Researcher: The target is the phage tail tape measure protein from Enterobacteriaceae, possibly just one domain: PIRAYSESENAANQLAGSMMGPGGQVAPEFLKLNKLAIALGDRLPGTTADFQNMMTMLRRQGMSAQVILGGLGESAAYLGVQLQMA

The starting nanobody, numbered sequentially along its chain, is: QVQLVETGGGLVQAGGSLRLSCAASGNISSLNILGWYRQAPGKQRELVAAISSSGRTEYADSVQGRFTISRDNAKNAVYLQMNSLTPEDTAVYFCNAIRIDLSGRPRLYDYWGQGTQVTVSS

In silico complex, binder last:
């Protein structure tokens, strides 16, 4: 309940912060990453916040949203394809 | 534990080219994101290039069009072809690999090489 929402809101804010440009605008890819984190939390062990925090760690290393989407998206699709095709 | 070994660094004249190689030791079957970072004296380490397991690439603005990252999945290796080098490219270059484990609670495993010196003389 309240703790779950607070963790997800905090994680989303951290991800958004890691994606802010010089003018204070959040990168458009934030929505794509956030939707992916929700989808991963719905299908795999872990919470949306766990995936958002993972994305933030990668952002802080300097990786773009595109590289993060590719790496996480492919890992998730591989696991999802195996489960769906069984 | 994965070990990453960089080779190919050295001294090169401005305008020249150099190819860095990074090989993973051990039996890592998948490395989800591979990258090259560099650190010049007195500066923070910065991402130079990255490549995902799906082949998507990214480059720092300062190297776009001059550097090319590639991977050889059969050899578990990543390469950085560096062309049109300038003295501003002088730095220690580090190989980085990230394994993403989604089989349980999500985990990242972050591996770094020892670095290889690239020096570009004017």
């Amino acid at each position: 309940p309240i703790r779950a929402y607070s963790e997800s809101e905090n994680a989303a804010n951290q991800l958004a912060g890691s994606m802010m440009g010089p003018g204070g605008q959040v990168a458009p890819e934030f929505l794509k990453l956030n939707k992916l984190a929700i989808a991963l939390g719905d299908r795999l062990p872990g919470t949306t916040a766990d995936f958002q925090n993972m994305m933030t760690m990668l952002r802080r290393q300097g990786m773009s949203a595109q590289v993060i989407l590719g790496g996480l998206g492919e890992s998730a699709a591989y696991l999802g394809v195996q489960l769906q095709m069984a | 534990q994965v070990q990453l070994v960089e080779t190919g660094g050295g001294l090169v004249q401005a305008g020249g080219s150099l190819r860095l190689s990074c090989a993973a030791s051990g039996n890592i079957s998948s490395l989800n994101i591979l990258g090259w970072y560099r650190q010049a004296p007195g500066k923070q380490r910065e991402l130079v290039a990255a490549i995902s397991s799906s082949g998507r690439t990214e480059y720092a603005d300062s190297v776009q069009g001059r550097f090319t990252i590639s991977r050889d999945n059969a050899k578990n290796a990543v390469y950085l072809q560096m062309n049109s080098l300038t003295p501003e490219d002088t730095a220690v270059y580090f190989c980085n690999a990230i394994r993403i484990d989604l089989s349980g609670r999500p985990r990242l495993y972050d591996y770094w090489g020892q670095g290889t010196q690239v020096t570009v003389s004017s």

Modeller: All structures and binding effects here come from computation, not measurement.

Researcher: What do Ser53→Glu in the binder's CDR2 and Pro106→Tyr in CDR3 do?

Modeller: The candidate ranks far lower, with no reliable pose. Ser53 hydrogen-bonds to target Glu74, which a glutamate might repel. Pro106 rests against target Gly46, Asp50 and Phe51, where tyrosine may be too bulky. Either change could be responsible.

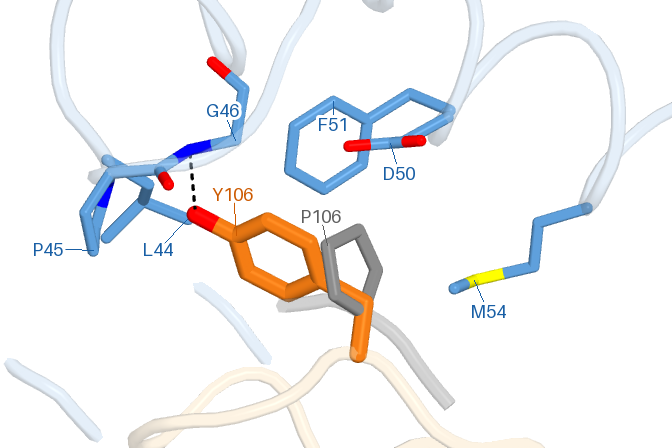
Pro106→Tyr near target Gly46, Asp50 and Phe51, with the old side chain gray, the new one orange and target residues blue. Only one of the repeated predictions is pictured each time, with dashes for its possible hydrogen bonds; only those that persist from model to model count as bonds in the text.

Researcher: And Asn32→Ile in CDR1, with Ile100→Lys in CDR3?

Modeller: That scores far below the baseline, and its placement is uncertain. Isoleucine cannot reproduce Asn32's hydrogen bond to target Ser75. Lysine brings a charge to where Ile100 meets the target's nonpolar Met54 and Leu72, which is probably costly.

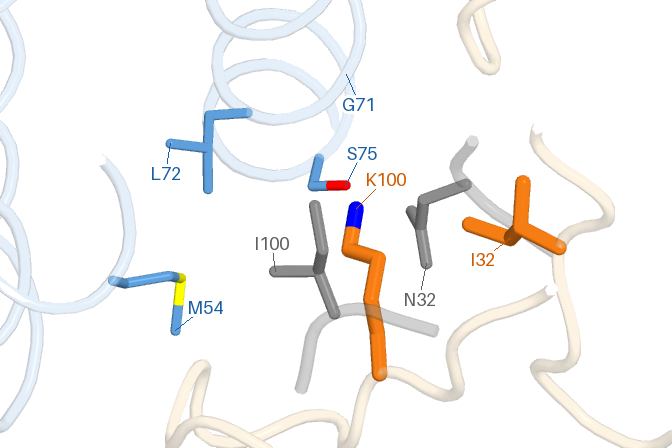
Ile100→Lys and Asn32→Ile, overlaid on the earlier pose, near target Met54, Leu72 and Ser75.

Researcher: What about Ile100→Asp and Leu108→His, both in CDR3?

Modeller: They underperform heavily in silico, leaving no dependable pose. Leu108 lies against target Met54, Met57 and Leu58, adjoining Ile100's contacts. Polar replacements would plausibly give up water for little return on this greasy helical surface.

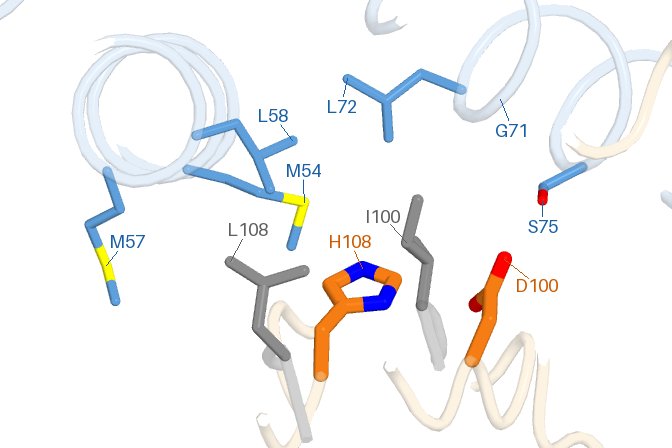
Leu108→His and Ile100→Asp, overlaid on the earlier pose, near target Met54, Met57, Leu58 and Leu72.

Researcher: How do Ile98→Leu and Asp110→Asn fare in CDR3?

Modeller: This candidate ranks higher and becomes the baseline. Leucine keeps the contacts with target Leu58 and Met63, and asparagine still hydrogen-bonds to target Gln61. Binder Asn96 gains a hydrogen bond to Gln61, Trp112 settles against it, and Ile33 reaches target Gly71. Reshaping one side chain and neutralizing the other may improve the surrounding fit, though their contributions can't be separated.

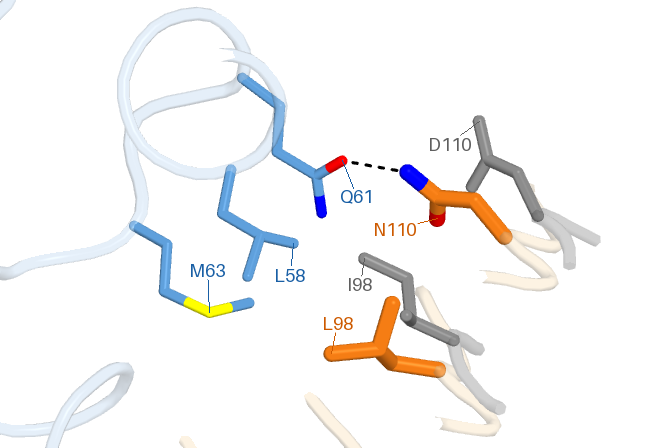
Ile98→Leu and Asp110→Asn beside target Leu58, Gln61 and Met63.

Researcher: Suppose CDR3 takes Leu102→Phe and Gly104→Arg.

Modeller: The pair scores below the baseline. Phenylalanine retains target Leu44 and Ser75 and trades Ala76 for Phe51 and Leu79, while binder Ile100 loses target Ser75. Arg104 only grazes target Pro45 and Gly46, much as glycine grazes Pro45. The larger ring may nudge the loop out of place.

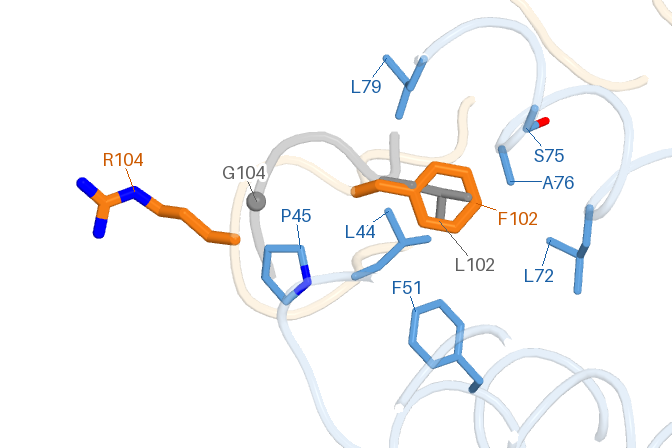
Leu102→Phe and Gly104→Arg near target Leu44, Pro45, Phe51 and Leu79.

Researcher: What happens with Ile100→His and Leu108→Met?

Modeller: The candidate ranks lower. Histidine keeps target Leu72 and Ser75, adding a hydrogen bond to the serine, and methionine touches target Met54 as well as Leu58. However, binder Asn96 and Trp112 lose target Gln61, and Leu102 exchanges target Ala76 for Leu79. The local gains may not cover the losses around Gln61.

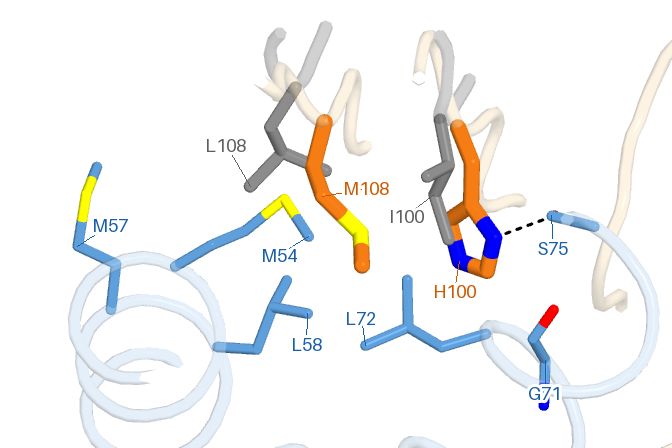
Ile100→His and Leu108→Met beside target Met54, Leu58, Leu72 and Ser75.

Researcher: And Leu102→Phe paired with Asn96→Ser, also in CDR3?

Modeller: It scores far below the baseline, without a trustworthy pose. Serine may be too short for Asn96's hydrogen bond to target Gln61, while phenylalanine could crowd Leu102's site by target Leu44, Ser75 and Ala76. The earlier Phe102 candidate keeps a pose, which casts suspicion on Ser96 without isolating it.

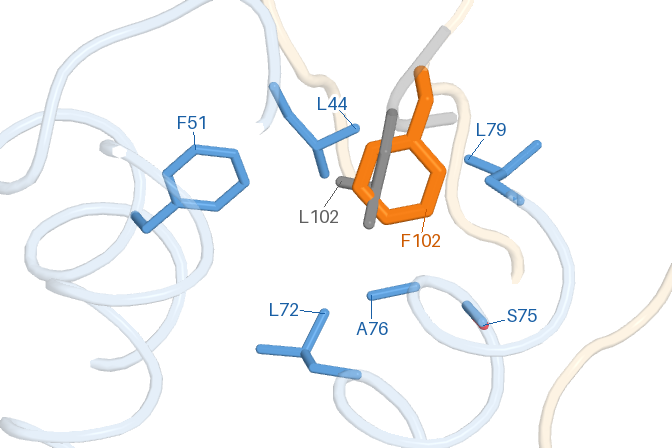
Leu102→Phe among target Leu44, Phe51, Ser75 and Ala76.

Researcher: In CDR2, what comes of Ser52→Arg and Arg56→Asn?

Modeller: Together they outperform the baseline in silico and are carried forward. Ser52's hydrogen bond to target Glu74 gives way to a salt bridge, with arginine also lying along target Gly70 and Glu74. Position 56 stays peripheral, brushing target Glu74 instead of Gln66, and binder Pro106 shifts from target Gly46 to Met54. The charge pairing is the likeliest explanation, though the changes come together.

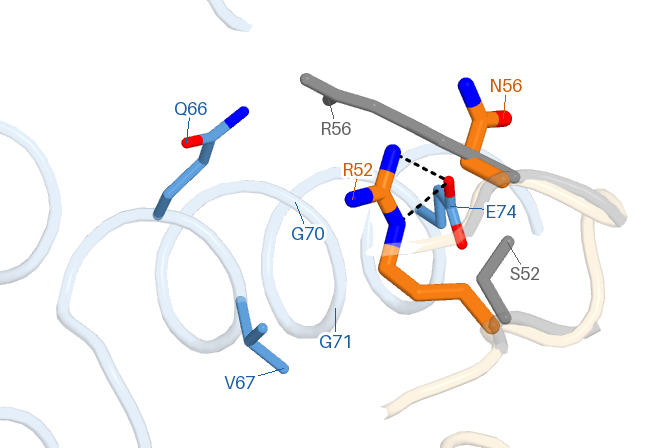
Ser52→Arg and Arg56→Asn near target Gln66, Gly70 and Glu74.

Researcher: How about Ile100→Thr with Leu108→Asn?

Modeller: That ranks far lower. Threonine keeps target Leu72 but trades Gly71 and Ser75 for Met54. Asparagine still meets target Met54 and Leu58, now with a polar amide. Contacts rearrange elsewhere, and binder Arg52 loses its salt bridge. Touching this patch seems insufficient without suitable shape and nonpolar surface.

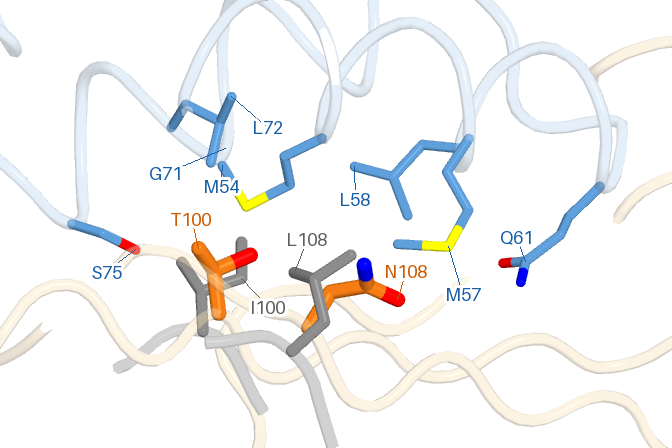
Ile100→Thr and Leu108→Asn beside target Met54, Leu58 and Leu72.

Researcher: What of Leu98→Phe and Arg107→Gly in CDR3?

Modeller: In silico, they underperform by a wide margin. Phenylalanine touches target Met63 in addition to Leu58, and glycine gives up only a marginal contact with target Met54. The contacts don't explain the drop; crowding or a floppier loop might.

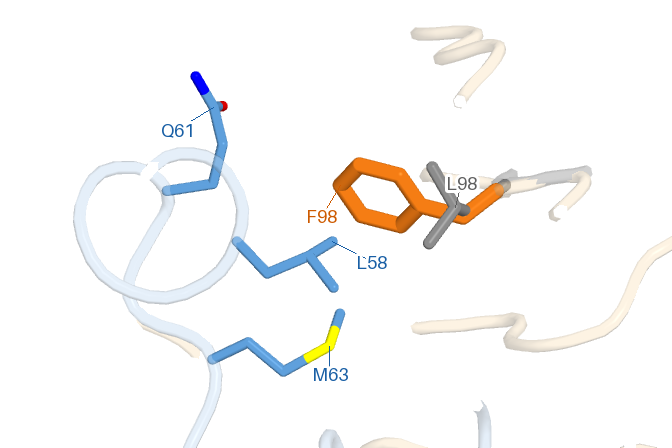
Leu98→Phe beside target Leu58, Gln61 and Met63.

Researcher: And Leu102→Pro with its CDR3 neighbour Arg105→Lys?

Modeller: This scores far below the baseline, and no convincing pose emerges. Proline restricts the backbone and lacks leucine's reach toward target Leu44, Ser75 and Ala76. Lysine keeps the positive charge, but may not reproduce Arg105's salt bridge to target Asp50.

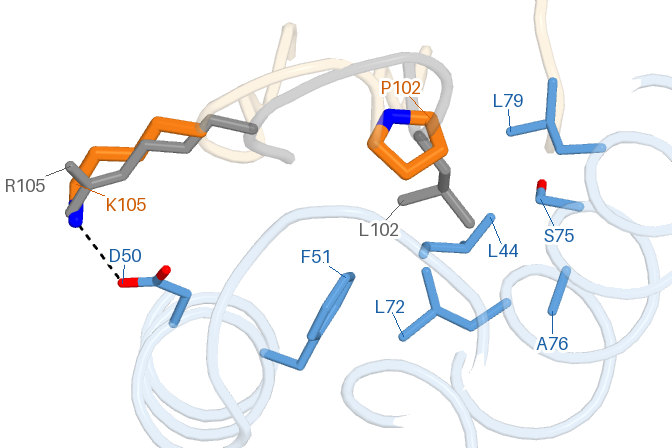
Leu102→Pro and Arg105→Lys near target Leu44, Asp50, Ser75 and Ala76.

Researcher: Where do Arg52→Tyr and Ile100→Leu land?

Modeller: They rank far lower. Tyrosine covers target Gly70, Gly71 and Glu74 but cannot form the salt bridge. Leucine keeps target Leu72 and Ser75 while losing Gly71, and binder Leu102 loses target Ala76. The missing charge, the altered branching or both may be to blame.

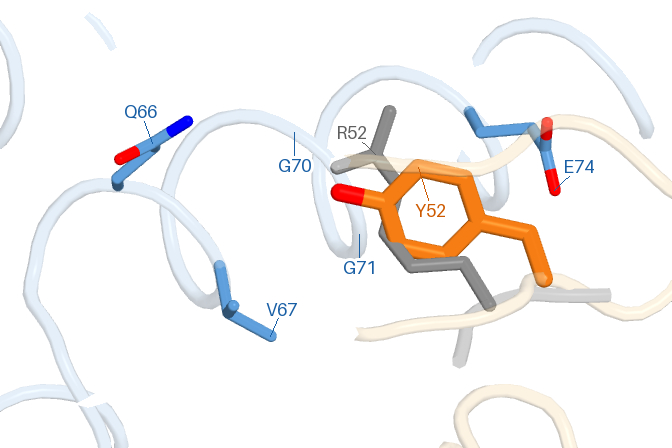
Arg52→Tyr beside target Gly70, Gly71 and Glu74.

Researcher: What do Ser103→Phe and Pro106→Leu do in CDR3?

Modeller: The candidate underperforms sharply in silico. Phenylalanine makes real contact with target Leu79, which serine only skims. Leu106 keeps target Phe51 and Met54 but loses Asp50. Those modest differences hardly account for the result, so proline may matter for holding the loop's shape.

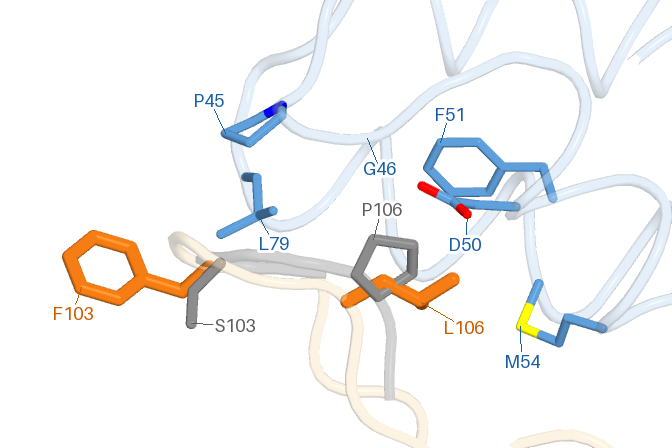
Pro106→Leu and Ser103→Phe near target Asp50, Phe51, Met54 and Leu79.

Researcher: And Ser54→Lys in CDR2, alongside Ile100→Gln?

Modeller: That ranks far lower, with the pose unresolved. Binder Ser54 hydrogen-bonds to target Glu74, and lysine, though oppositely charged to the glutamate, may be too long there. Glutamine puts a flexible, polar side chain where Ile100 fits against target Gly71, Leu72 and Ser75.

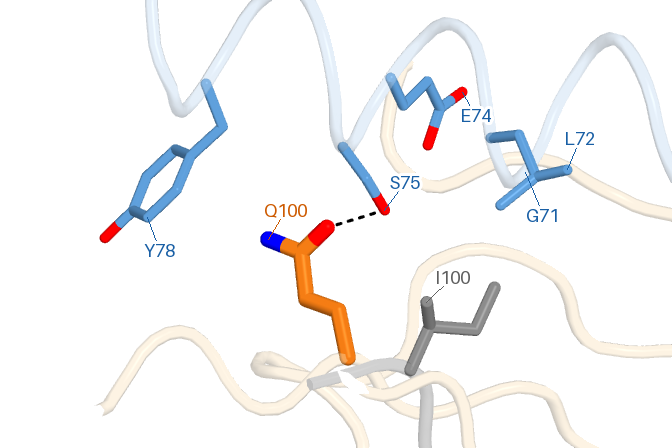
Ile100→Gln near target Gly71, Leu72 and Ser75.

Researcher: What if Leu102→Pro comes with Gly104→Arg?

Modeller: It scores far below the baseline and has no credible pose. Gly104 only brushes target Pro45, whereas Leu102 nestles against target Leu44, Ser75 and Ala76. Both Pro102 candidates lack a pose and the earlier Arg104 candidate has one, so proline is the stronger suspect.

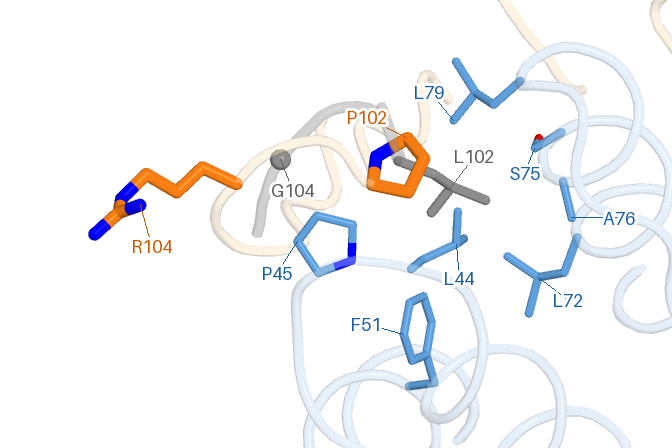
Leu102→Pro and Gly104→Arg near target Leu44, Pro45, Ser75 and Ala76.

Researcher: How do Glu58→His in CDR2 and Gly104→Asp fare?

Modeller: They score above the baseline and replace it. Histidine keeps the hydrogen bond to target Ser64 and the contacts with Gln66 and Val67. It loses a hydrogen bond to Val67's backbone but now also leans against Ser64. Asp104, like glycine, hardly reaches target Pro45. A largely neutral ring may suit the uncharged surface around Ser64, but the contacts don't settle which change helps.

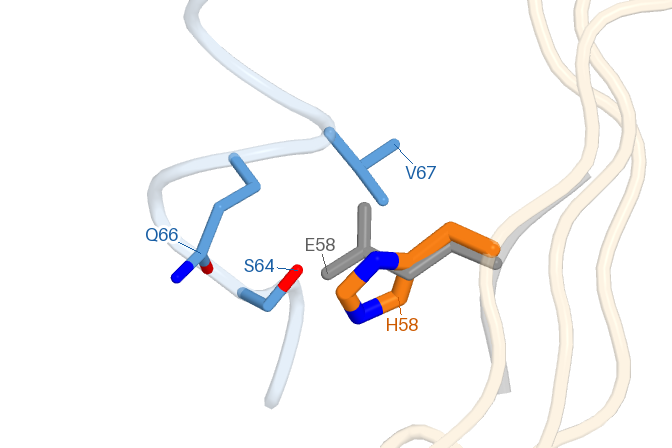
Glu58→His beside target Ser64, Gln66 and Val67.

Researcher: And Ser53→Lys with Pro106→Asp?

Modeller: The candidate ranks far lower. Lysine only skims target Glu74 and Tyr78, adding little over serine. Asp106 has no stable target contact, whereas proline meets target Asp50 and Phe51; repulsion from Asp50 is plausible. Binder Tyr37, Asn96 and Trp112 also lose interactions with target Gln61, suggesting a wider shift.

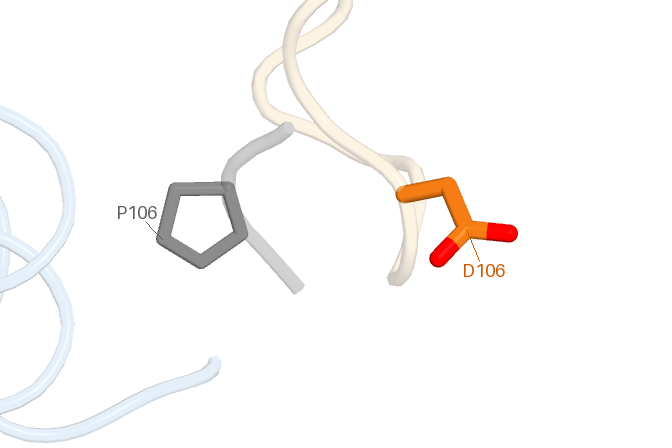
Pro106→Asp, with the old binder overlaid on the new pose and no target residue near enough to draw.

Researcher: Which design is best overall?

Modeller: The one carrying Ser52→Arg, Arg56→Asn, Glu58→His, Ile98→Leu, Gly104→Asp and Asp110→Asn. It ranks far higher than the start, with moderate confidence in its predicted interface.

Its sequence is: QVQLVETGGGLVQAGGSLRLSCAASGNISSLNILGWYRQAPGKQRELVAAIRSSGNTHYADSVQGRFTISRDNAKNAVYLQMNSLTPEDTAVYFCNALRIDLSDRPRLYNYWGQGTQVTVSS

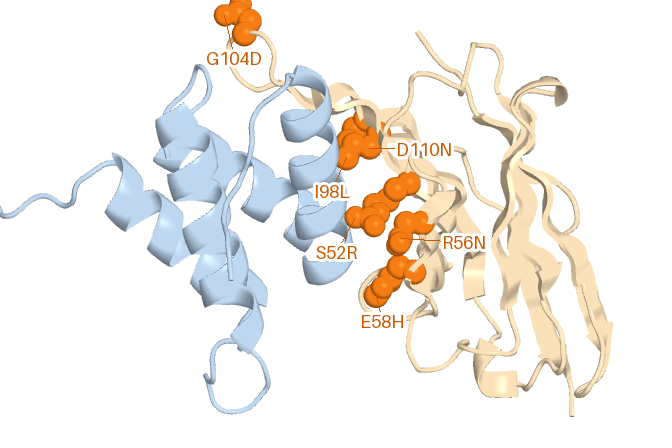
The whole final complex, with the target pale blue, the binder pale orange and side chains differing from the start as orange spheres.

Researcher: So what does this target want from a binder?

Modeller: The predictions favor an aliphatic CDR3 core: Leu98 and Leu108 on the target's Met54, Met57 and Leu58 patch, Ile100 against target Gly71, Leu72 and Ser75, and Leu102 against target Leu44, Ser75 and Ala76. Pro106 sits by target Asp50 and Phe51, and CDR1's Ile33 covers target Met63 and Val67.

Around that core, they favor well-placed polar partners. Target Glu74 takes a salt bridge from Arg52 and a hydrogen bond from Ser54. Target Gln61 takes hydrogen bonds from Asn96, Asn110 and framework Tyr37, with Trp112 alongside. His58 pairs with target Ser64, and Asn32 with target Ser75.

They disfavor polar or charged side chains at binder positions 100 and 108, phenylalanine at 98 or 102, proline at 102, and replacing Pro106 or Arg52. Because every candidate pairs two changes, these preferences are inferences, but extra bulk or contact alone does not reliably improve predicted binding.